The target is a STAS domain-containing protein from Enterobacterales.

Target sequence: MSDQLRWELKAEQLCLIGELERETLLPLWQQRELVMERVESIDVSALERVDSGGLALLVHLRQIAIRHGRKPRFTGINDKLNSLIALYNLQKIISSSD

Starting nanobody, numbered sequentially like the target: QVQLQESGGGLVQAGGSLRLSCAASGTIFNIYLMGWYRQAPGKQREWVAGILSSGRTGYADFVKGRFTISRDNAKNTVFLQMNSLKPEDTAVYYCNRNDGSPNSSDSPWGKGTQVTVSS

Structure prediction before any mutation:
Amino acid sequence: MSDQLRWELKAEQLCLIGELERETLLPLWQQRELVMERVESIDVSALERVDSGGLALLVHLRQIAIRHGRKPRFTGINDKLNSLIALYNLQKIISSSD
Amino acid sequence: QVQLQESGGGLVQAGGSLRLSCAASGTIFNIYLMGWYRQAPGKQREWVAGILSSGRTGYADFVKGRFTISRDNAKNTVFLQMNSLKPEDTAVYYCNRNDGSPNSSDSPWGKGTQVTVSS
């Protein structure tokens, strides 16, 4: 069975693994409120592909964390993902903390 | 390490009820997020319900109101009470501790428990 999107929830860090795309994101979208209950950082270093639907999901995950009073961090943004973020003018939203 | 055993499935008429159990064995059970998933033939595994160690729950839209997830941390067990069953609920049901992803090949999936709902 092909694994398209996986994630690991380690206390306050959410690690996203594989492909985060329109075709793969639904399981995480469905569980987003439970998954994000305590998350303070989202590690995207193991994402191999991300499309515009995947970027939209990341924005929503950030908003959930903010609703819970947190300052969410994205870690491990590679050059390919950074270029996509810039293409959609999301640099203020999807950025490393600090 | 932690091994999960699903049980409680069976054949039931539409409108009926079943209670599924997920027992953890091996290393001490202390899992923050547990979930129930299901897979019908030819379809991808899909999330049904989840429960945090705090007791907070979540449900997929298609099952909300009919199913109730619960957990007994002292017994390392998670349950899924399934009421008002429909033929479309026919599937193998799995529990999982790791990342909650139905697509992960690295998560230890058990054999599951077959639920068959007849009209």

All structures here are modeled, so every effect on binding should be read as a prediction, not a measurement.

## Variant 1: L52F/N103R/S105E

Nanobody L52, in CDR2, rests against target L34 and E37, while N103 and S105 in CDR3 only graze the target. Mutating all three is predicted to diminish binding sharply. No reliable complex emerges, leaving the cause unclear.

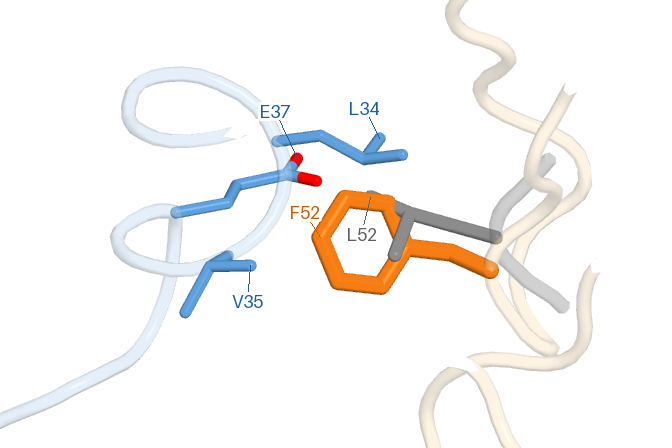
L52F beside target L34 and E37, with the old side chain gray, the new one orange and target residues blue. Each close-up shows one of several predicted models, with close polar atoms joined by dashes; the discussion ignores those that don't recur across predictions.

## Variant 2: F29S/Y32A/S105D

In CDR1, F29 has no steady partner and Y32 lies against target L9 and R38; S105 brushes target R6. The mutations are predicted to be neutral, so the starting design remains the parent. A32 keeps only the L9 contact, but the pose shifts and CDR3 gains backbone hydrogen bonds to target L5 and W7, perhaps compensating.

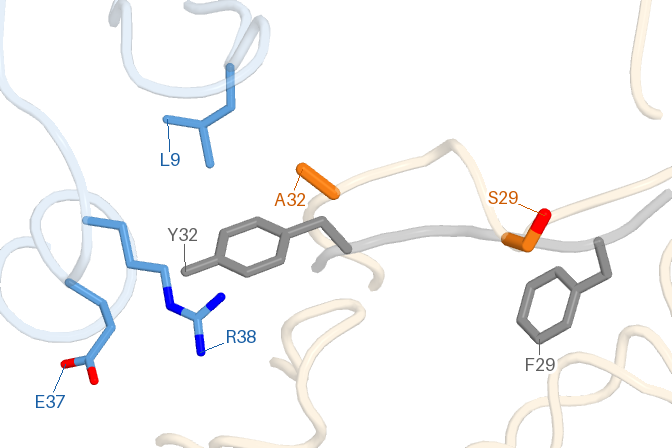
Y32A and F29S, with target L9, E37 and R38.

## Variant 3: L33W/L52I/D99G

L33 in CDR1 touches target L34, L52 touches L34 and E37, and D99 in CDR3 meets target W7 and E8. Predicted binding hardly changes, and the parent stays. W33 spreads across target Q31, L34 and V35, I52 keeps leucine's partners, and G99 retains the backbone hydrogen bond to W7. Position 33 apparently has room for a larger hydrophobic group.

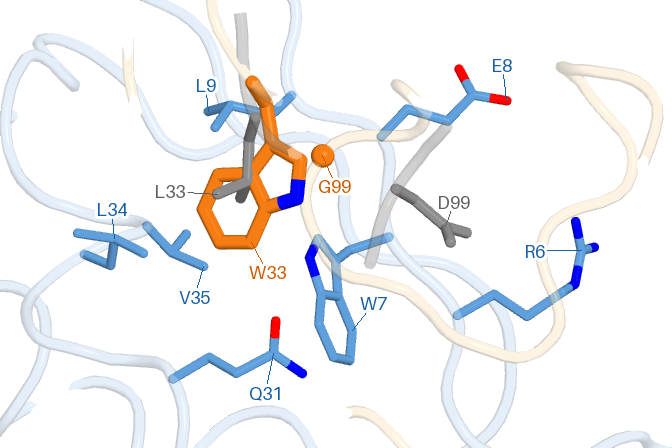
L33W and D99G among target W7, E8, L34 and V35.

## Variant 4: N98D/D99G/S101G

Within CDR3, N98 lacks a steady contact, D99 lies against target W7 and E8, and S101 hydrogen-bonds to the target's L5 backbone. This combination is predicted to boost binding and becomes the parent. G99 still bonds to W7, and nanobody N103 takes over the L5 bond. Glycines may help the loop fit the target strand, though no mutation is isolated.

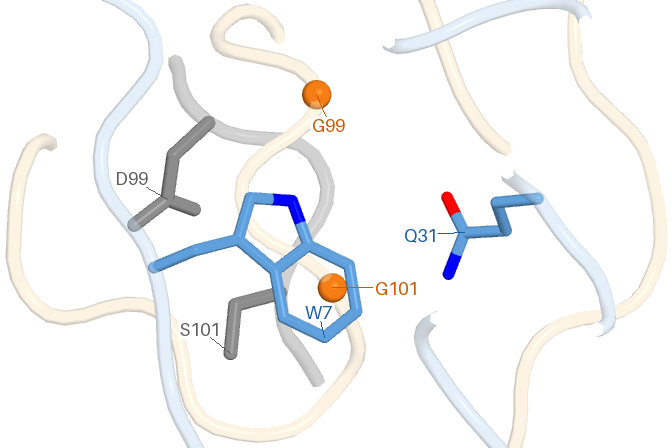
D99G and S101G near target W7 and Q31, with the old binder laid onto the new pose.

## Variant 5: Y32W/P102V/N103K

Y32 leans on target R38, P102 on target P27, and N103 on target Q4 while bonding to the L5 backbone. The variant is predicted to be neutral and is not kept. In a shifted pose, W32 stays on R38, while V102 and K103 reach target E8 and I17. These contacts may merely offset losses such as G99's bond to target W7.

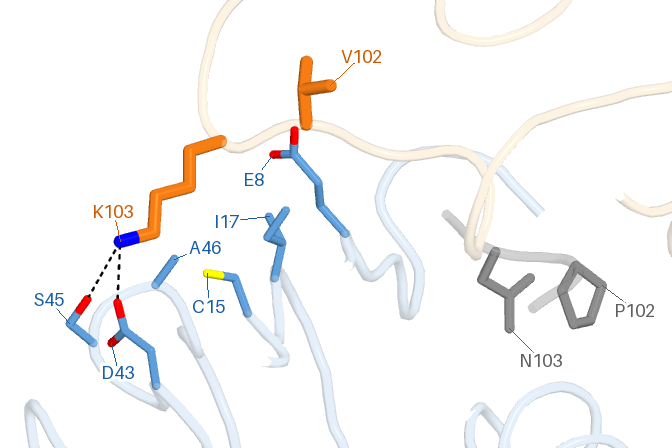
N103K and P102V near target E8 and I17, with the old binder laid onto the new pose.

## Variant 6: G101A

G101 lightly contacts target W7 and Q31. Adding a methyl group is predicted to be deleterious. A101 makes only glancing contacts, and nanobody N103 loses its bond to target L5, although D98 gains one to W7. The loop probably needs glycine's small size or conformational freedom here.

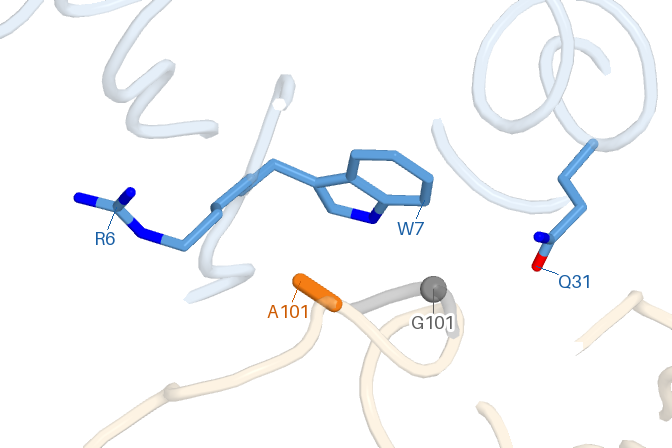
G101A beside target R6, W7 and Q31.

## Variant 7: Y32Q/N103S/S105N

Y32 sits against target R38, N103 bonds to the target's L5 backbone, and S105 bonds to target R6. The variant is predicted to bind more tightly and is carried forward. Q32 contacts target L9 and A11, hydrogen-bonding to the latter's backbone. As the pose shifts, nanobody W47 bonds to target Q31 and S54 to target E37. The new residues at 103 and 105 contribute little contact, so Q32 is a plausible but unproven source of the gain.

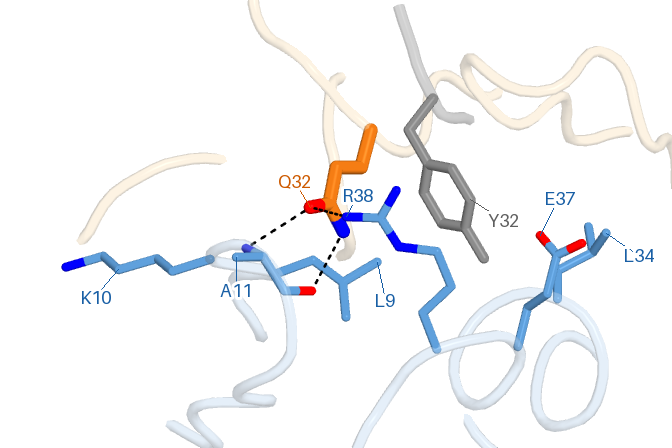
Y32Q with target L9, A11 and R38.

## Variant 8: P102Y

P102 lies against target E8, and its backbone bonds to target R6. Tyrosine is predicted to leave binding about the same, so proline stays. The ring covers target E8, C15 and I17, but the R6 bond and nanobody L33's contact with target L9 disappear, possibly canceling any benefit.

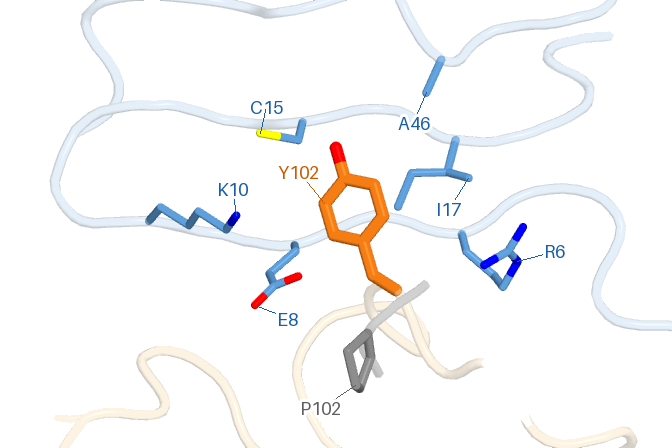
P102Y with target R6, E8, C15 and I17.

## Variant 9: L33S

L33 nestles against target L9 and L34. Serine is predicted to be strongly deleterious, and the complex cannot be modeled with confidence. A small polar side chain presumably cannot cover these two leucines, consistent with the earlier tolerance of tryptophan.

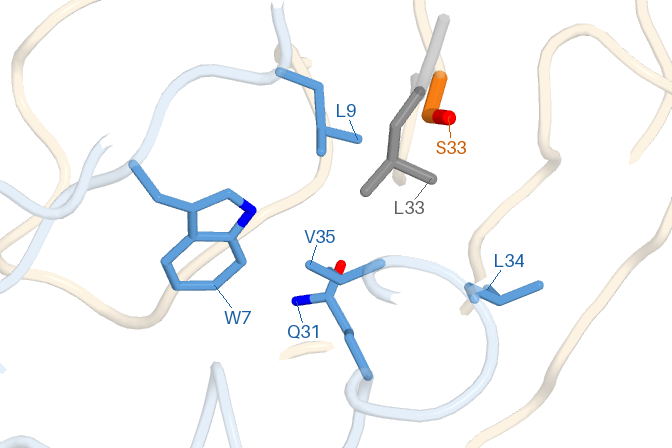
L33S near target L9 and L34, with the variant laid onto the earlier design's pose.

## Variant 10: L33H/D98E/G101I

L33 contacts target L9 and L34, D98 contacts target W7 and E8, and G101 skims the same strand. The variant is predicted to bind far more weakly, with no dependable pose. Positions 33 and 101 have each proved sensitive alone, so either could be responsible, as could the longer acid at 98.

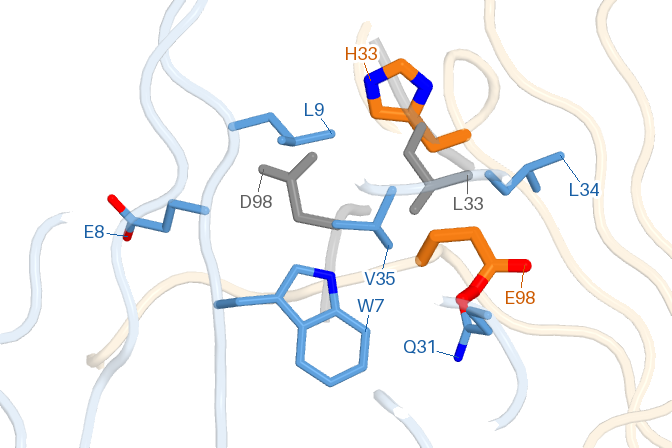
D98E and L33H with target W7, E8, L9 and L34.

## Variant 11: L52N

L52 makes nonpolar contact with target L34 and E37. Asparagine is predicted to be beneficial, giving a new parent. N52 hydrogen-bonds to the L34 backbone and to E37. A short amide of roughly leucine's size seems to satisfy polar groups that leucine could only cover.

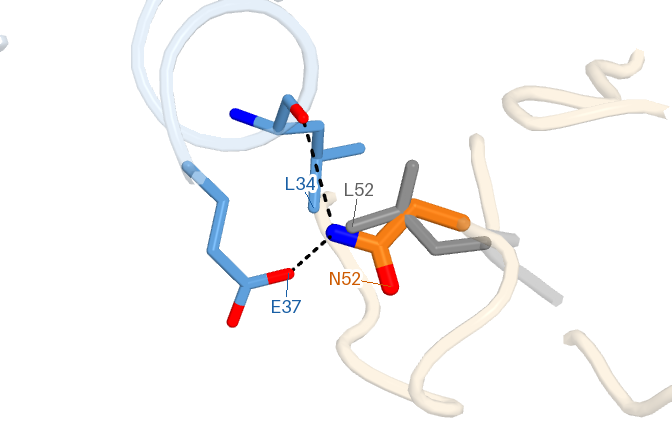
L52N beside target L34 and E37.

## Variant 12: G99D/G101S/P102W

In the parent, G99 and G101 pair backbone to backbone with target W7, and P102 touches target E8. These mutations are predicted to diminish binding greatly. The pairing disappears, S101 and W102 find no steady partner, and framework R45 loses its salt bridge to target D3. Added side chains likely keep the loop from lying along the strand.

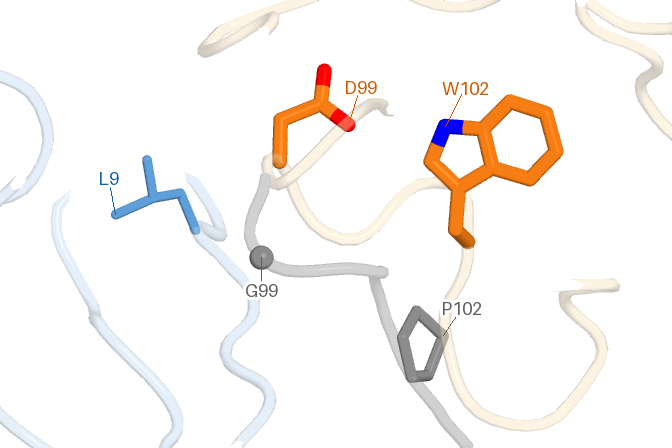
P102W and G99D near target L9, with the old binder laid onto the new pose.

## Variant 13: G50H/P102S/P108R

G50 in CDR2 grazes target L34, P102 touches target E8, and P108 in CDR3 has no steady contact. Much weaker binding is predicted. The nanobody moves, placing H50 against target S83, L84 and L87 and R108 in salt bridges with target E21 and E23. These evidently fail to replace the lost contacts with target L9 and L34.

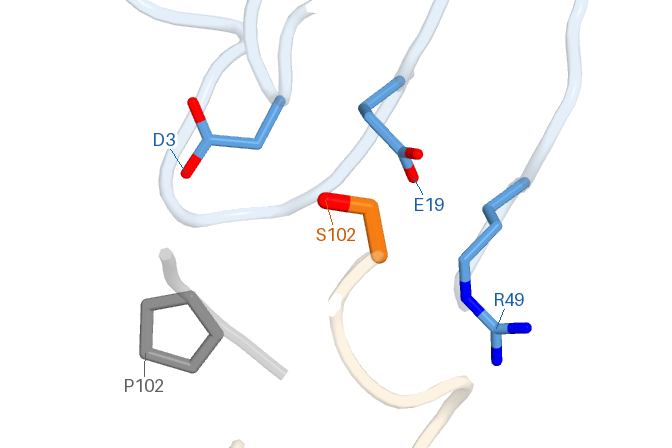
P102S near target D3 and E19, with the old binder laid onto the new pose.

## Variant 14: G50P/S54E/G58S

In CDR2, G50 and G58 brush target L34, while S54 hydrogen-bonds to target E37. The set is predicted to be highly deleterious and yields no trustworthy pose. E54 might repel E37, or proline might distort the nanobody's backbone.

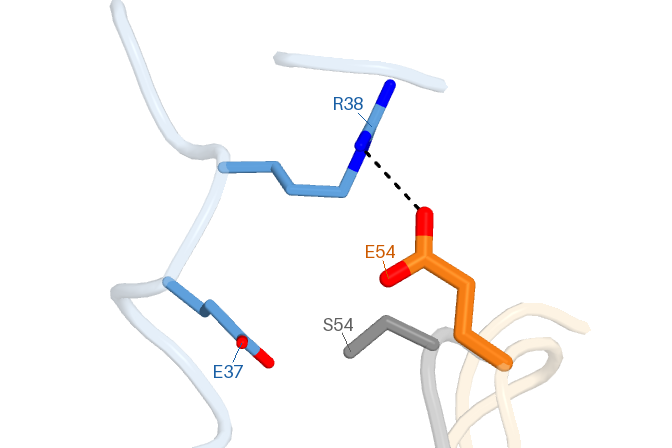
S54E near target E37 and R38.

## Variant 15: Q32Y/N52I/D98A

Q32, N52 and D98 hydrogen-bond to the target backbone at A11, L34 and L9, respectively. Replacing them together is predicted to diminish binding severely. The pose shifts and these bonds vanish, which probably outweighs a salt bridge gained between nanobody R56 and target E37.

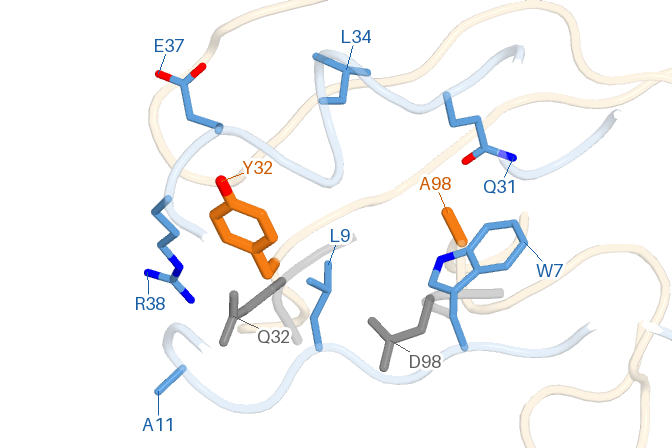
Q32Y and D98A with target W7, L9, A11 and R38.

## Variant 16: G50P/G99A/P108Y

G50 lies just within reach of target L34, G99 pairs with the target's W7 backbone, and P108 has no regular partner. This variant is predicted to bind much more weakly, and its placement is uncertain. It shares G50P with variant 14, casting suspicion on proline without isolating it.

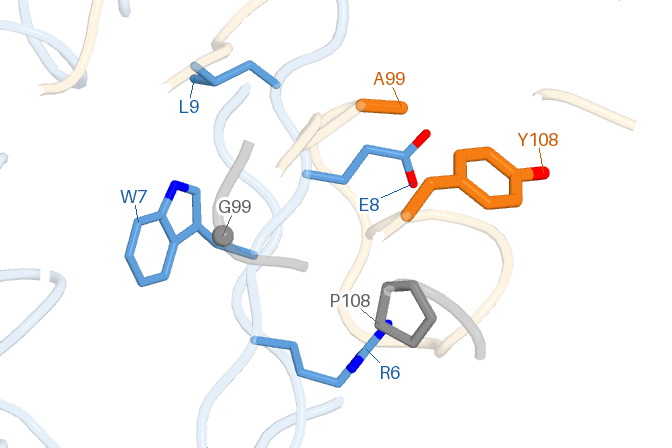
G99A and P108Y with target W7 and E8, the variant laid onto the earlier design's pose.

## Variant 17: G99M

G99 binds target W7 through its backbone alone. Methionine is predicted to diminish binding. M99 contacts target E8, the W7 pairing passes to nanobody G100, and R45 loses its salt bridge to target D3. Accommodating a side chain seems to move the loop out of register.

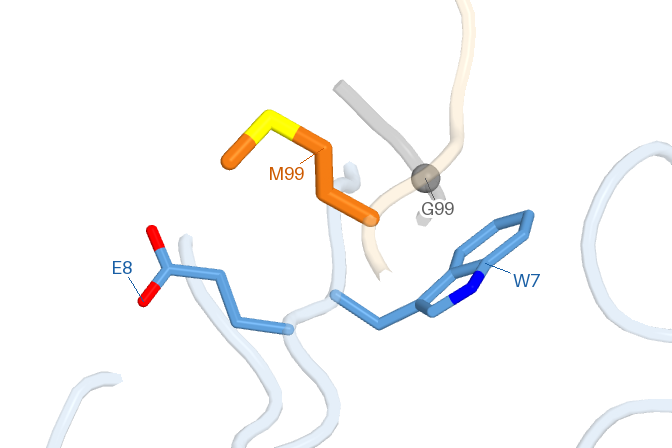
G99M beside target W7 and E8.

## Variant 18: N52R

N52 hydrogen-bonds to target E37 and the L34 backbone. With arginine, the nanobody is predicted to bind more weakly. R52 forms a salt bridge with E37 and bonds to the target backbone at L34 and V35, yet framework R45 and W109 both lose target D3. The local contacts do not explain the result; the longer side chain may unsettle the wider fit.

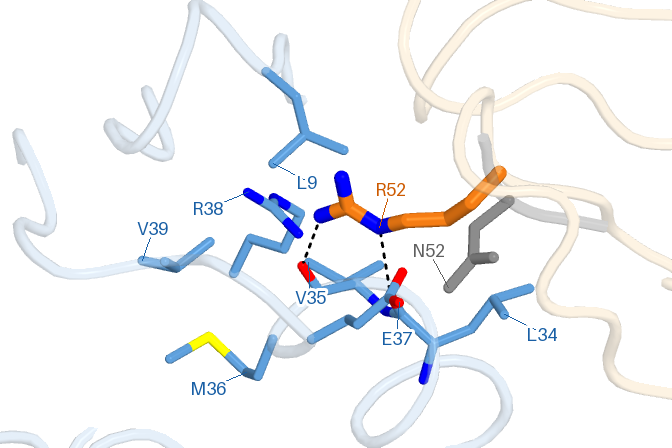
N52R with target L34, V35 and E37.

## The resulting design

Variant 11 is the best overall and is predicted to bind far more tightly than the start, with a confidently modeled interface. It carries Y32Q/L52N/N98D/D99G/S101G/N103S/S105N.

Final sequence: QVQLQESGGGLVQAGGSLRLSCAASGTIFNIQLMGWYRQAPGKQREWVAGINSSGRTGYADFVKGRFTISRDNAKNTVFLQMNSLKPEDTAVYYCNRDGGGPSSNDSPWGKGTQVTVSS

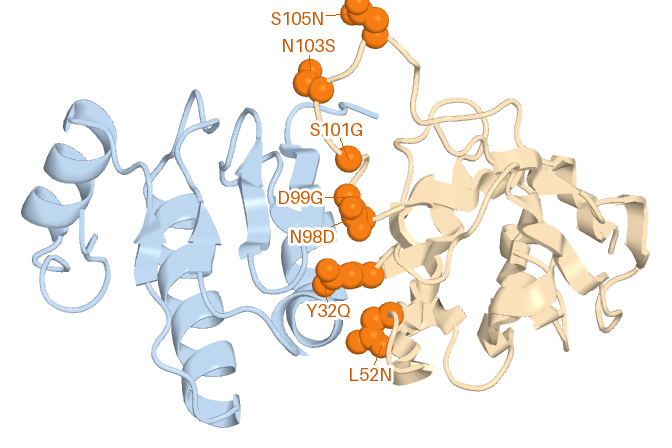
The final complex, with the target pale blue, the nanobody pale orange and side chains that differ from the start as orange spheres.

## What the target asks of a binder

The predictions favor a CDR3 that lies along the target strand from R6 to L9, with glycines at 99 and 101 pairing with the W7 backbone. Nanobody position 33 needs a sizable hydrophobic side chain against target L9 and L34. Around it, compact polar residues are favored: N52 for target E37 and the L34 backbone and, on less direct evidence, Q32 for the A11 backbone, D98 for the L9 backbone and S54 for E37. The framework completes the interface, with Y37 and W47 engaging target Q31, and R45 and W109 holding target D3.

The models argue against a small polar residue at 33, side chains at 99 or 101, and arginine at 52. Replacing G50 is also suspect, though it is only tested alongside other mutations. Extra contacts from a bigger side chain, as with tyrosine at 102, bring no predicted gain when existing ones are lost in exchange.